# Fitting an antibody Fv to a helical face of a nucleotidyltransferase domain

A phenylalanine projects from a helix at the heart of this site, surrounded by side chains from all three VH loops of an antibody Fv. It belongs to the target, a nucleotidyltransferase domain-containing protein from Eggerthellales.

Target sequence: MLQLNDIAEVTKSIASDFDIERIYLFGSYARNEATEASDIDLCLETGSTFSLFNAGAFVSALEDSLNIPIDMVSQDGLYEFAYKGYLRDRVLLYERGR

Starting Fv: VH: QVQLQESGPGLVKPSETLSLTCTVSGFSGRHFVIHWVRQAPGKGLEWLGVILYNGITRYNTPFTSRLTISVDTSKNQFSLKLSSVTAADTAVYYCARQYASYFDHWGQGTLVTVSS VL: EIVLTQSPDFQSVTPKEKVTITCRASQSVNDLLHWYQQKPDQSPKLLIKHADKLHSGIPSRFSGSGSGTDFTLTINSLEAEDAATYYCQQSYDGPITFGQGTKLEIK

Every structure and binding verdict here comes from prediction, with nothing measured. Numbering runs sequentially along each chain; antibody residues carry VH or VL, and unprefixed residues are the target's. Each step is made from, and compared with, the best design so far.

## The VH loops along the target helix

At the start, CDR-H1 lies along the helix from F53 to D64, CDR-H2 covers target L52 and F53, and CDR-H3 reaches across to D17 and F18. VL L32 and VL Y92 rest against T49.

Step 1 combines VH F27W with VH S101G, and predicted binding is much weaker. VH F27 originally lies against D64, while VH S101 only grazes N54. The variant has no reliable pose, so crowding by the larger ring and loosening of CDR-H3 by glycine are only possibilities.

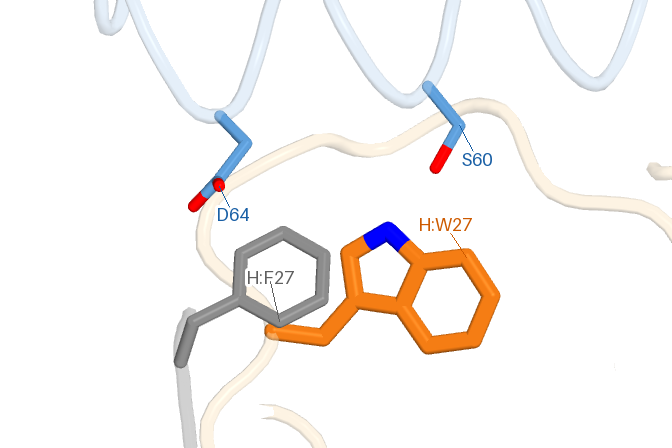
VH F27W overlaid on the earlier pose near S60 and D64, with the old side chain gray, the new one orange and target residues blue. In every panel, a dashed line is a polar contact in that particular model; the text counts only contacts that most of the models share.

Step 2, VH L52N with VH A100M, underperforms badly in silico. The leucine covers target L52 and F53; the alanine fits against D17 and F18 and hydrogen-bonds to N54 through its backbone. Methionine may be too long for that space, but the new contacts cannot be placed.

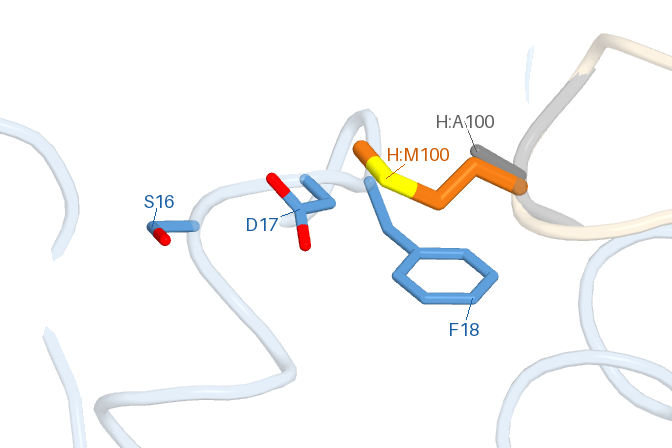
VH A100M overlaid on the earlier pose beside S16, D17 and F18.

In step 3, VH H31Y and VH A100P are predicted to impair binding severely. VH H31 touches V59 and hydrogen-bonds to E63 and, through its backbone, S60. No dependable structure emerges. Tyrosine could upset that network, or proline could distort the backbone that meets N54.

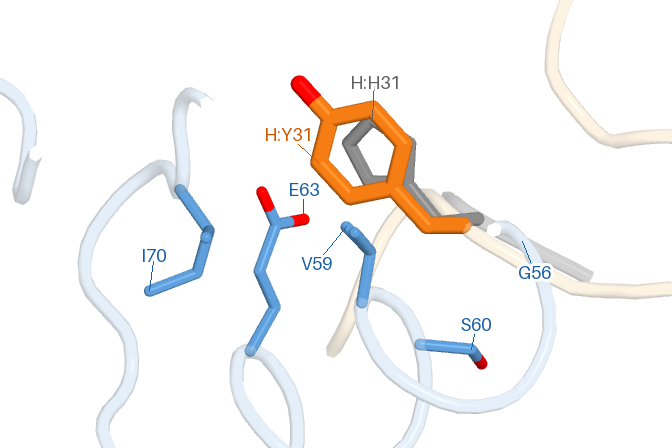
VH H31Y on the earlier pose, among V59, S60 and E63.

Step 4 pairs VH V33I with VH T57F, giving far lower predicted affinity. The valine nestles against F53, G56 and A57, whereas the threonine hardly reaches F53. Both substitutions add bulk, which suggests crowding, although the variant's placement is uncertain.

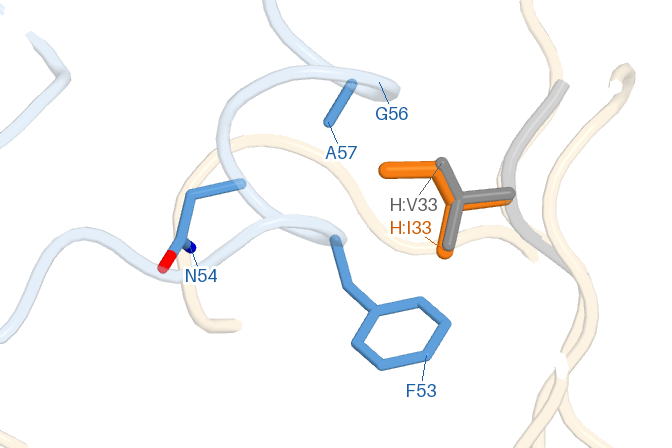
VH V33I on the earlier pose, facing F53, G56 and A57.

With VH R30Y and VH R58Y in step 5, predicted binding is again much weaker. VH R30 skims E63 and VH R58 leans on F53. Losing positive charge near an acidic surface may matter, but there is no trustworthy pose to check.

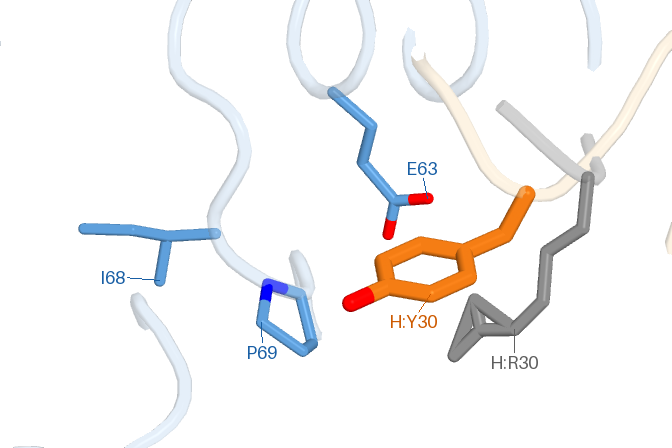
VH R30Y superimposed on the earlier pose near E63, I68 and P69.

## CDR-H1 and the acidic end of the helix

Step 6 introduces VH H31K and VH F32P, and the pair underperforms in silico. The histidine hydrogen-bonds to E63, and the phenylalanine only brushes S60. Lysine should suit a glutamate, while proline might reshape the loop; their effects cannot be separated, and the new arrangement is unresolved.

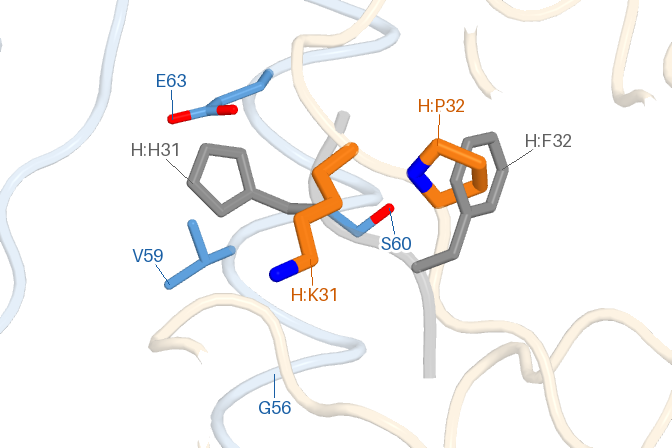
VH H31K and VH F32P with G56, V59, S60 and E63.

Step 7 makes VH R30P alone, and predicted affinity is far lower. The arginine's marginal contact with E63 does not explain so large a loss, and the variant cannot be positioned reliably. Loop shape or charge may be responsible.

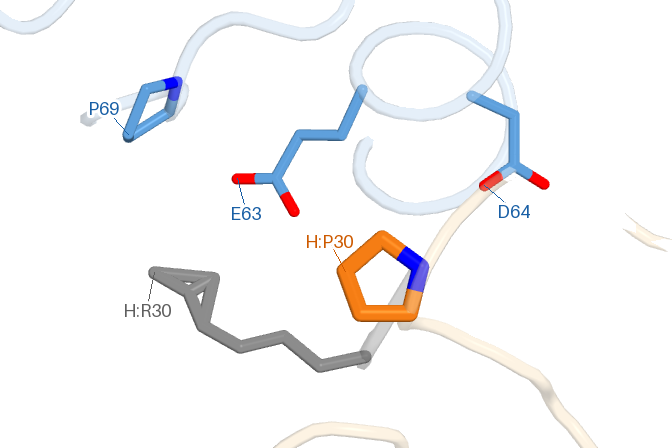
VH R30P near E63, D64 and P69.

Step 8, VH S28K with VH G29S, is predicted to improve binding. Previously, VH S28 just reaches N67 and VH G29 has no lasting contact. Now VH K28 lies against D64 and N67, VH S29 touches S60 and hydrogen-bonds to E63, and both backbones hydrogen-bond to D64. VH R97 also gains a salt bridge to D64. Supplying these carboxylates with donors plausibly explains the gain, and both substitutions are kept.

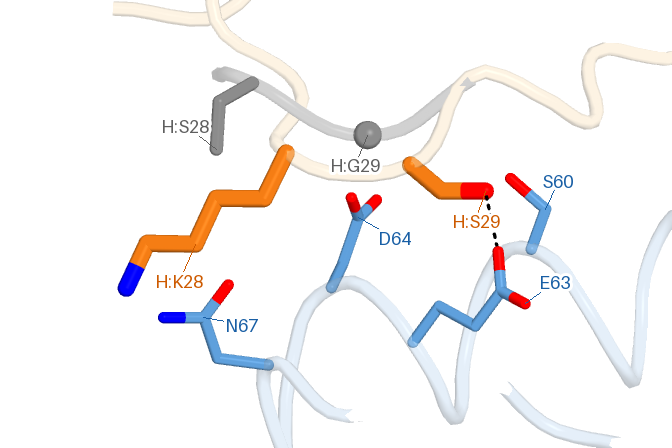
VH S28K and VH G29S with S60, E63, D64 and N67.

## Around F53 and across to D17

In step 9, VH Q98E and VL G94L make predicted binding much weaker. The glutamine sits against F53, while the CDR-L3 glycine has no stable target contact. A partly buried charge or the loss of a flexible glycine could be costly, but no credible pose settles it.

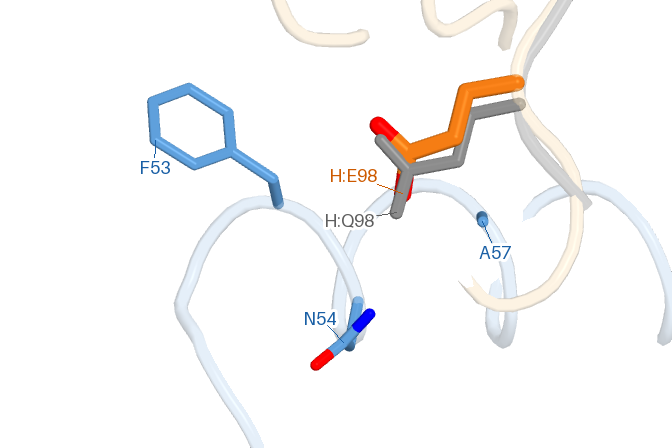
VH Q98E beside F53, N54 and A57.

Step 10 brings VH S29T and VH V50S, which underperform heavily in silico. Threonine adds a methyl where serine fits among S60, E63 and D64, and the other substitution removes nonpolar surface from beside F53. Either could hurt; the resulting geometry is uncertain.

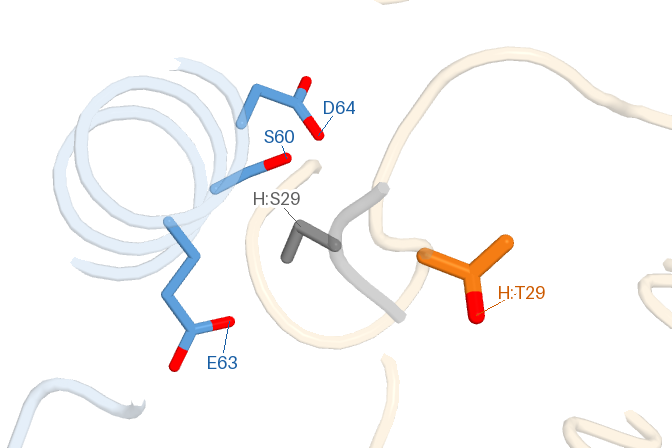
VH S29T laid over the earlier pose at S60, E63 and D64.

For step 11, VH R58N with VH S101N, predicted affinity is lower. VH N58 still touches F53, and VH N101 hydrogen-bonds to N54, as the serine does in the best design so far. The contacts leave this decline unexplained.

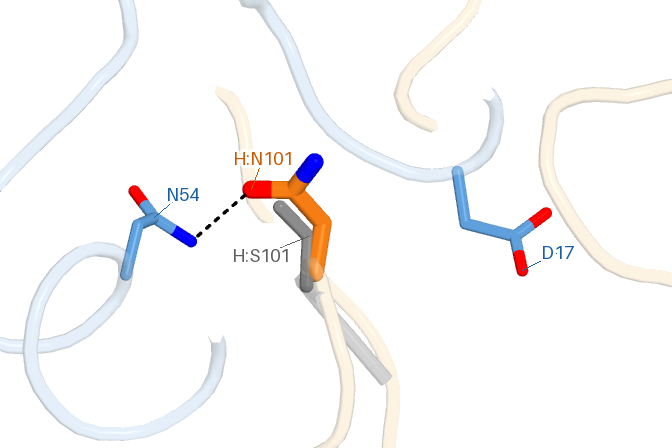
VH S101N with D17 and N54.

Step 12 joins VH I56P to VH Y99W and is predicted to impair binding greatly. The isoleucine covers target L52, and the tyrosine hydrogen-bonds to D17 while resting against F18 and A61. Tryptophan lacks that hydroxyl and proline constrains CDR-H2, though without a dependable pose neither can be singled out.

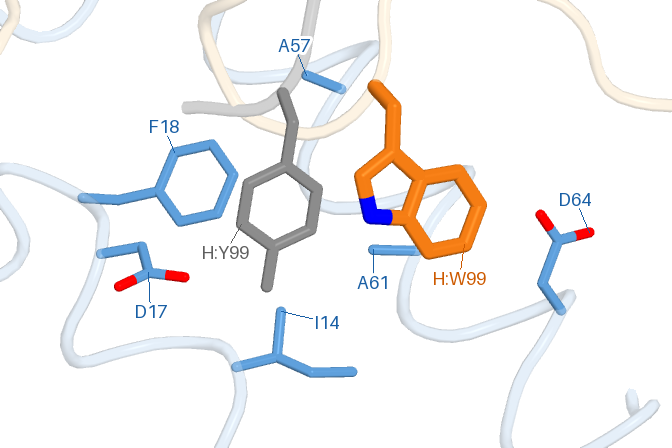
VH Y99W among I14, D17, F18 and A61.

Step 13, VH Y102W alone, outperforms the best design so far in silico. The tyrosine scarcely meets D17, whereas tryptophan settles against it, and VL H50 gains a hydrogen bond to the D17 backbone. The broader ring probably fills out this edge of the interface. It is carried forward.

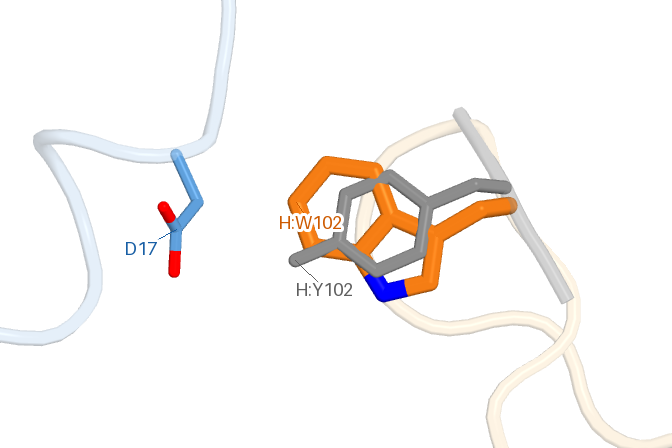
VH Y102W next to D17.

After VH V50Y and VH Y99M in step 14, predicted binding is far weaker. A large ring replaces the compact valine beside F53, and methionine cannot reproduce tyrosine's hydrogen bond to D17. Both are plausible causes, but the variant's contacts remain unknown.

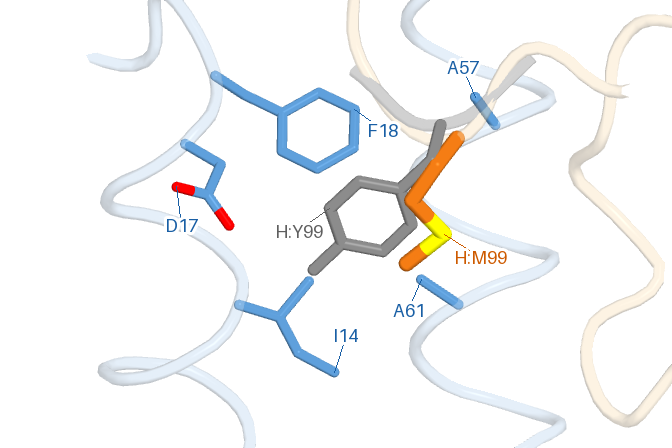
VH Y99M overlaid on the earlier pose near D17, F18 and A61.

## The helix face from F53 to D64

Step 15 combines VH H31K with VH L52T, and predicted affinity is much higher. Lysine replaces histidine's hydrogen bond to E63 with a salt bridge, keeping the backbone bond to S60 but leaving V59. Threonine retains F53 and gives up target L52. Nearby, VH Y53 now meets G56, VH I56 reaches F53 and VH S29 packs against D64, although the VH R97 salt bridge disappears.

Charge pairing and a smaller CDR-H2 side chain may together seat the loops more closely, and both substitutions stay. Since VH H31K also appears in step 6, that earlier loss may reflect VH F32P or the different background.

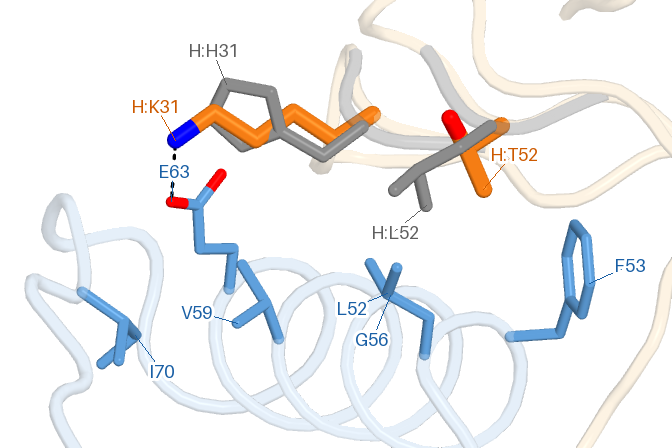
VH H31K and VH L52T with target L52, F53, V59 and E63.

Step 16, VH S29R, is predicted to impair binding. Serine touches S60, E63 and D64 and makes a backbone hydrogen bond to D64; arginine merely packs against D64. VH K28 loses its hold on D64 too. Fit seems to matter more here than added positive charge.

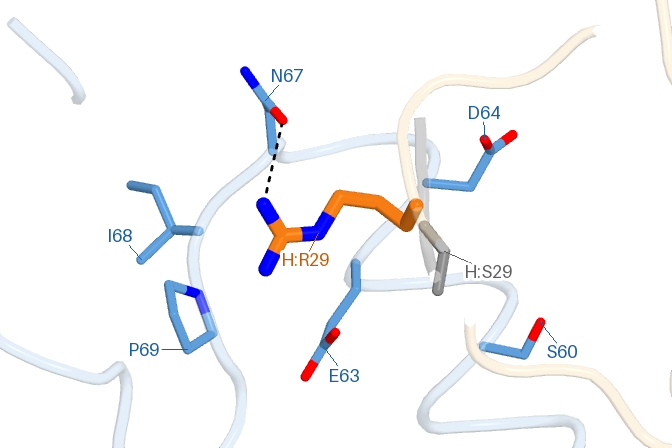
VH S29R near S60, E63, D64 and N67.

With VH V33A in step 17, predicted binding is much weaker. Valine spans F53, G56 and A57, but alanine only grazes F53. VH K31 picks up G56 and V59, while VH F27 and VH S29 lose packing on D64 and VH K28 leaves N67. The valine's methyl groups apparently help position the whole loop.

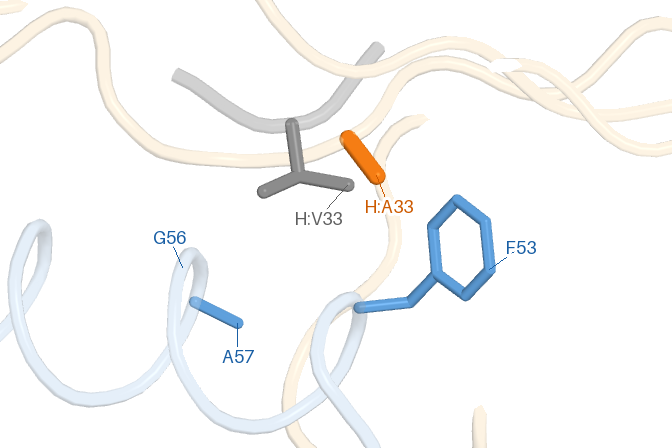
VH V33A facing F53, G56 and A57.

Step 18 pairs VH S29V with VH T52S and underperforms by a wide margin in silico. Neither new residue holds a steady contact, where their predecessors touch the helix's acidic end and F53, respectively. VH K28 trades its backbone bond and packing at D64 for a salt bridge, VH F27 leaves D64, and VH K31 gains G56 and a backbone bond with A57. CDR-H1 appears to slip, though either substitution could be the cause.

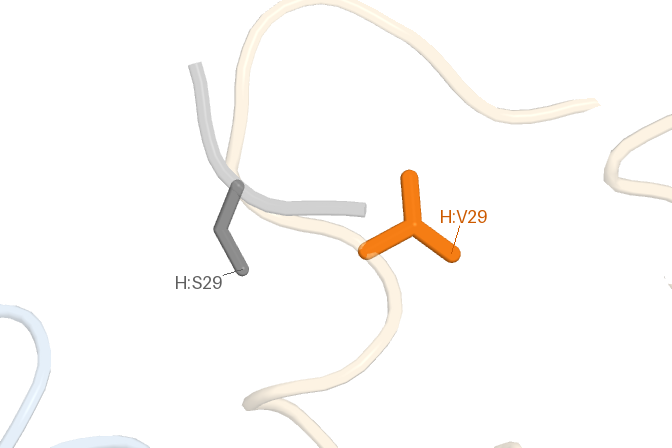
VH S29V with the old binder laid onto the new pose and no target residues drawn.

## What this surface wants from a binder

The best design overall comes from step 15 and carries VH S28K, VH G29S, VH H31K, VH L52T and VH Y102W. Its interface is modelled with confidence, and its predicted binding is far stronger than that of the starting Fv.

Final Fv: VH: QVQLQESGPGLVKPSETLSLTCTVSGFKSRKFVIHWVRQAPGKGLEWLGVITYNGITRYNTPFTSRLTISVDTSKNQFSLKLSSVTAADTAVYYCARQYASWFDHWGQGTLVTVSS VL: EIVLTQSPDFQSVTPKEKVTITCRASQSVNDLLHWYQQKPDQSPKLLIKHADKLHSGIPSRFSGSGSGTDFTLTINSLEAEDAATYYCQQSYDGPITFGQGTKLEIK

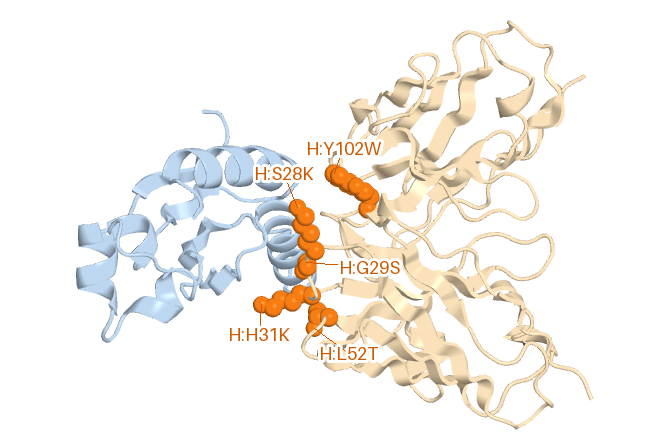
The final complex, with the target pale blue, the binder pale orange and side chains that differ from the start as orange spheres.

Around F53, the predictions favor compact, branched side chains at VH V33, VH V50 and VH T52, flanked by VH I56, VH R58 and a neutral VH Q98. The evidence is clearest for VH V33. At E63 and D64, they favor donors that fit closely: a small serine at VH 29, backbone hydrogen bonds from VH 28 and VH 29, and a lysine at VH 31 for the salt bridge. Near D17 and F18, they favor the hydroxyl-bearing ring of VH Y99, a small VH A100 and the broad ring of VH W102.

The clearest things to avoid are alanine at VH 33, arginine at VH 29 and proline at VH 30. Other loop prolines and extra bulk around F53 also accompany weaker predicted binding, but those warnings rest on paired substitutions.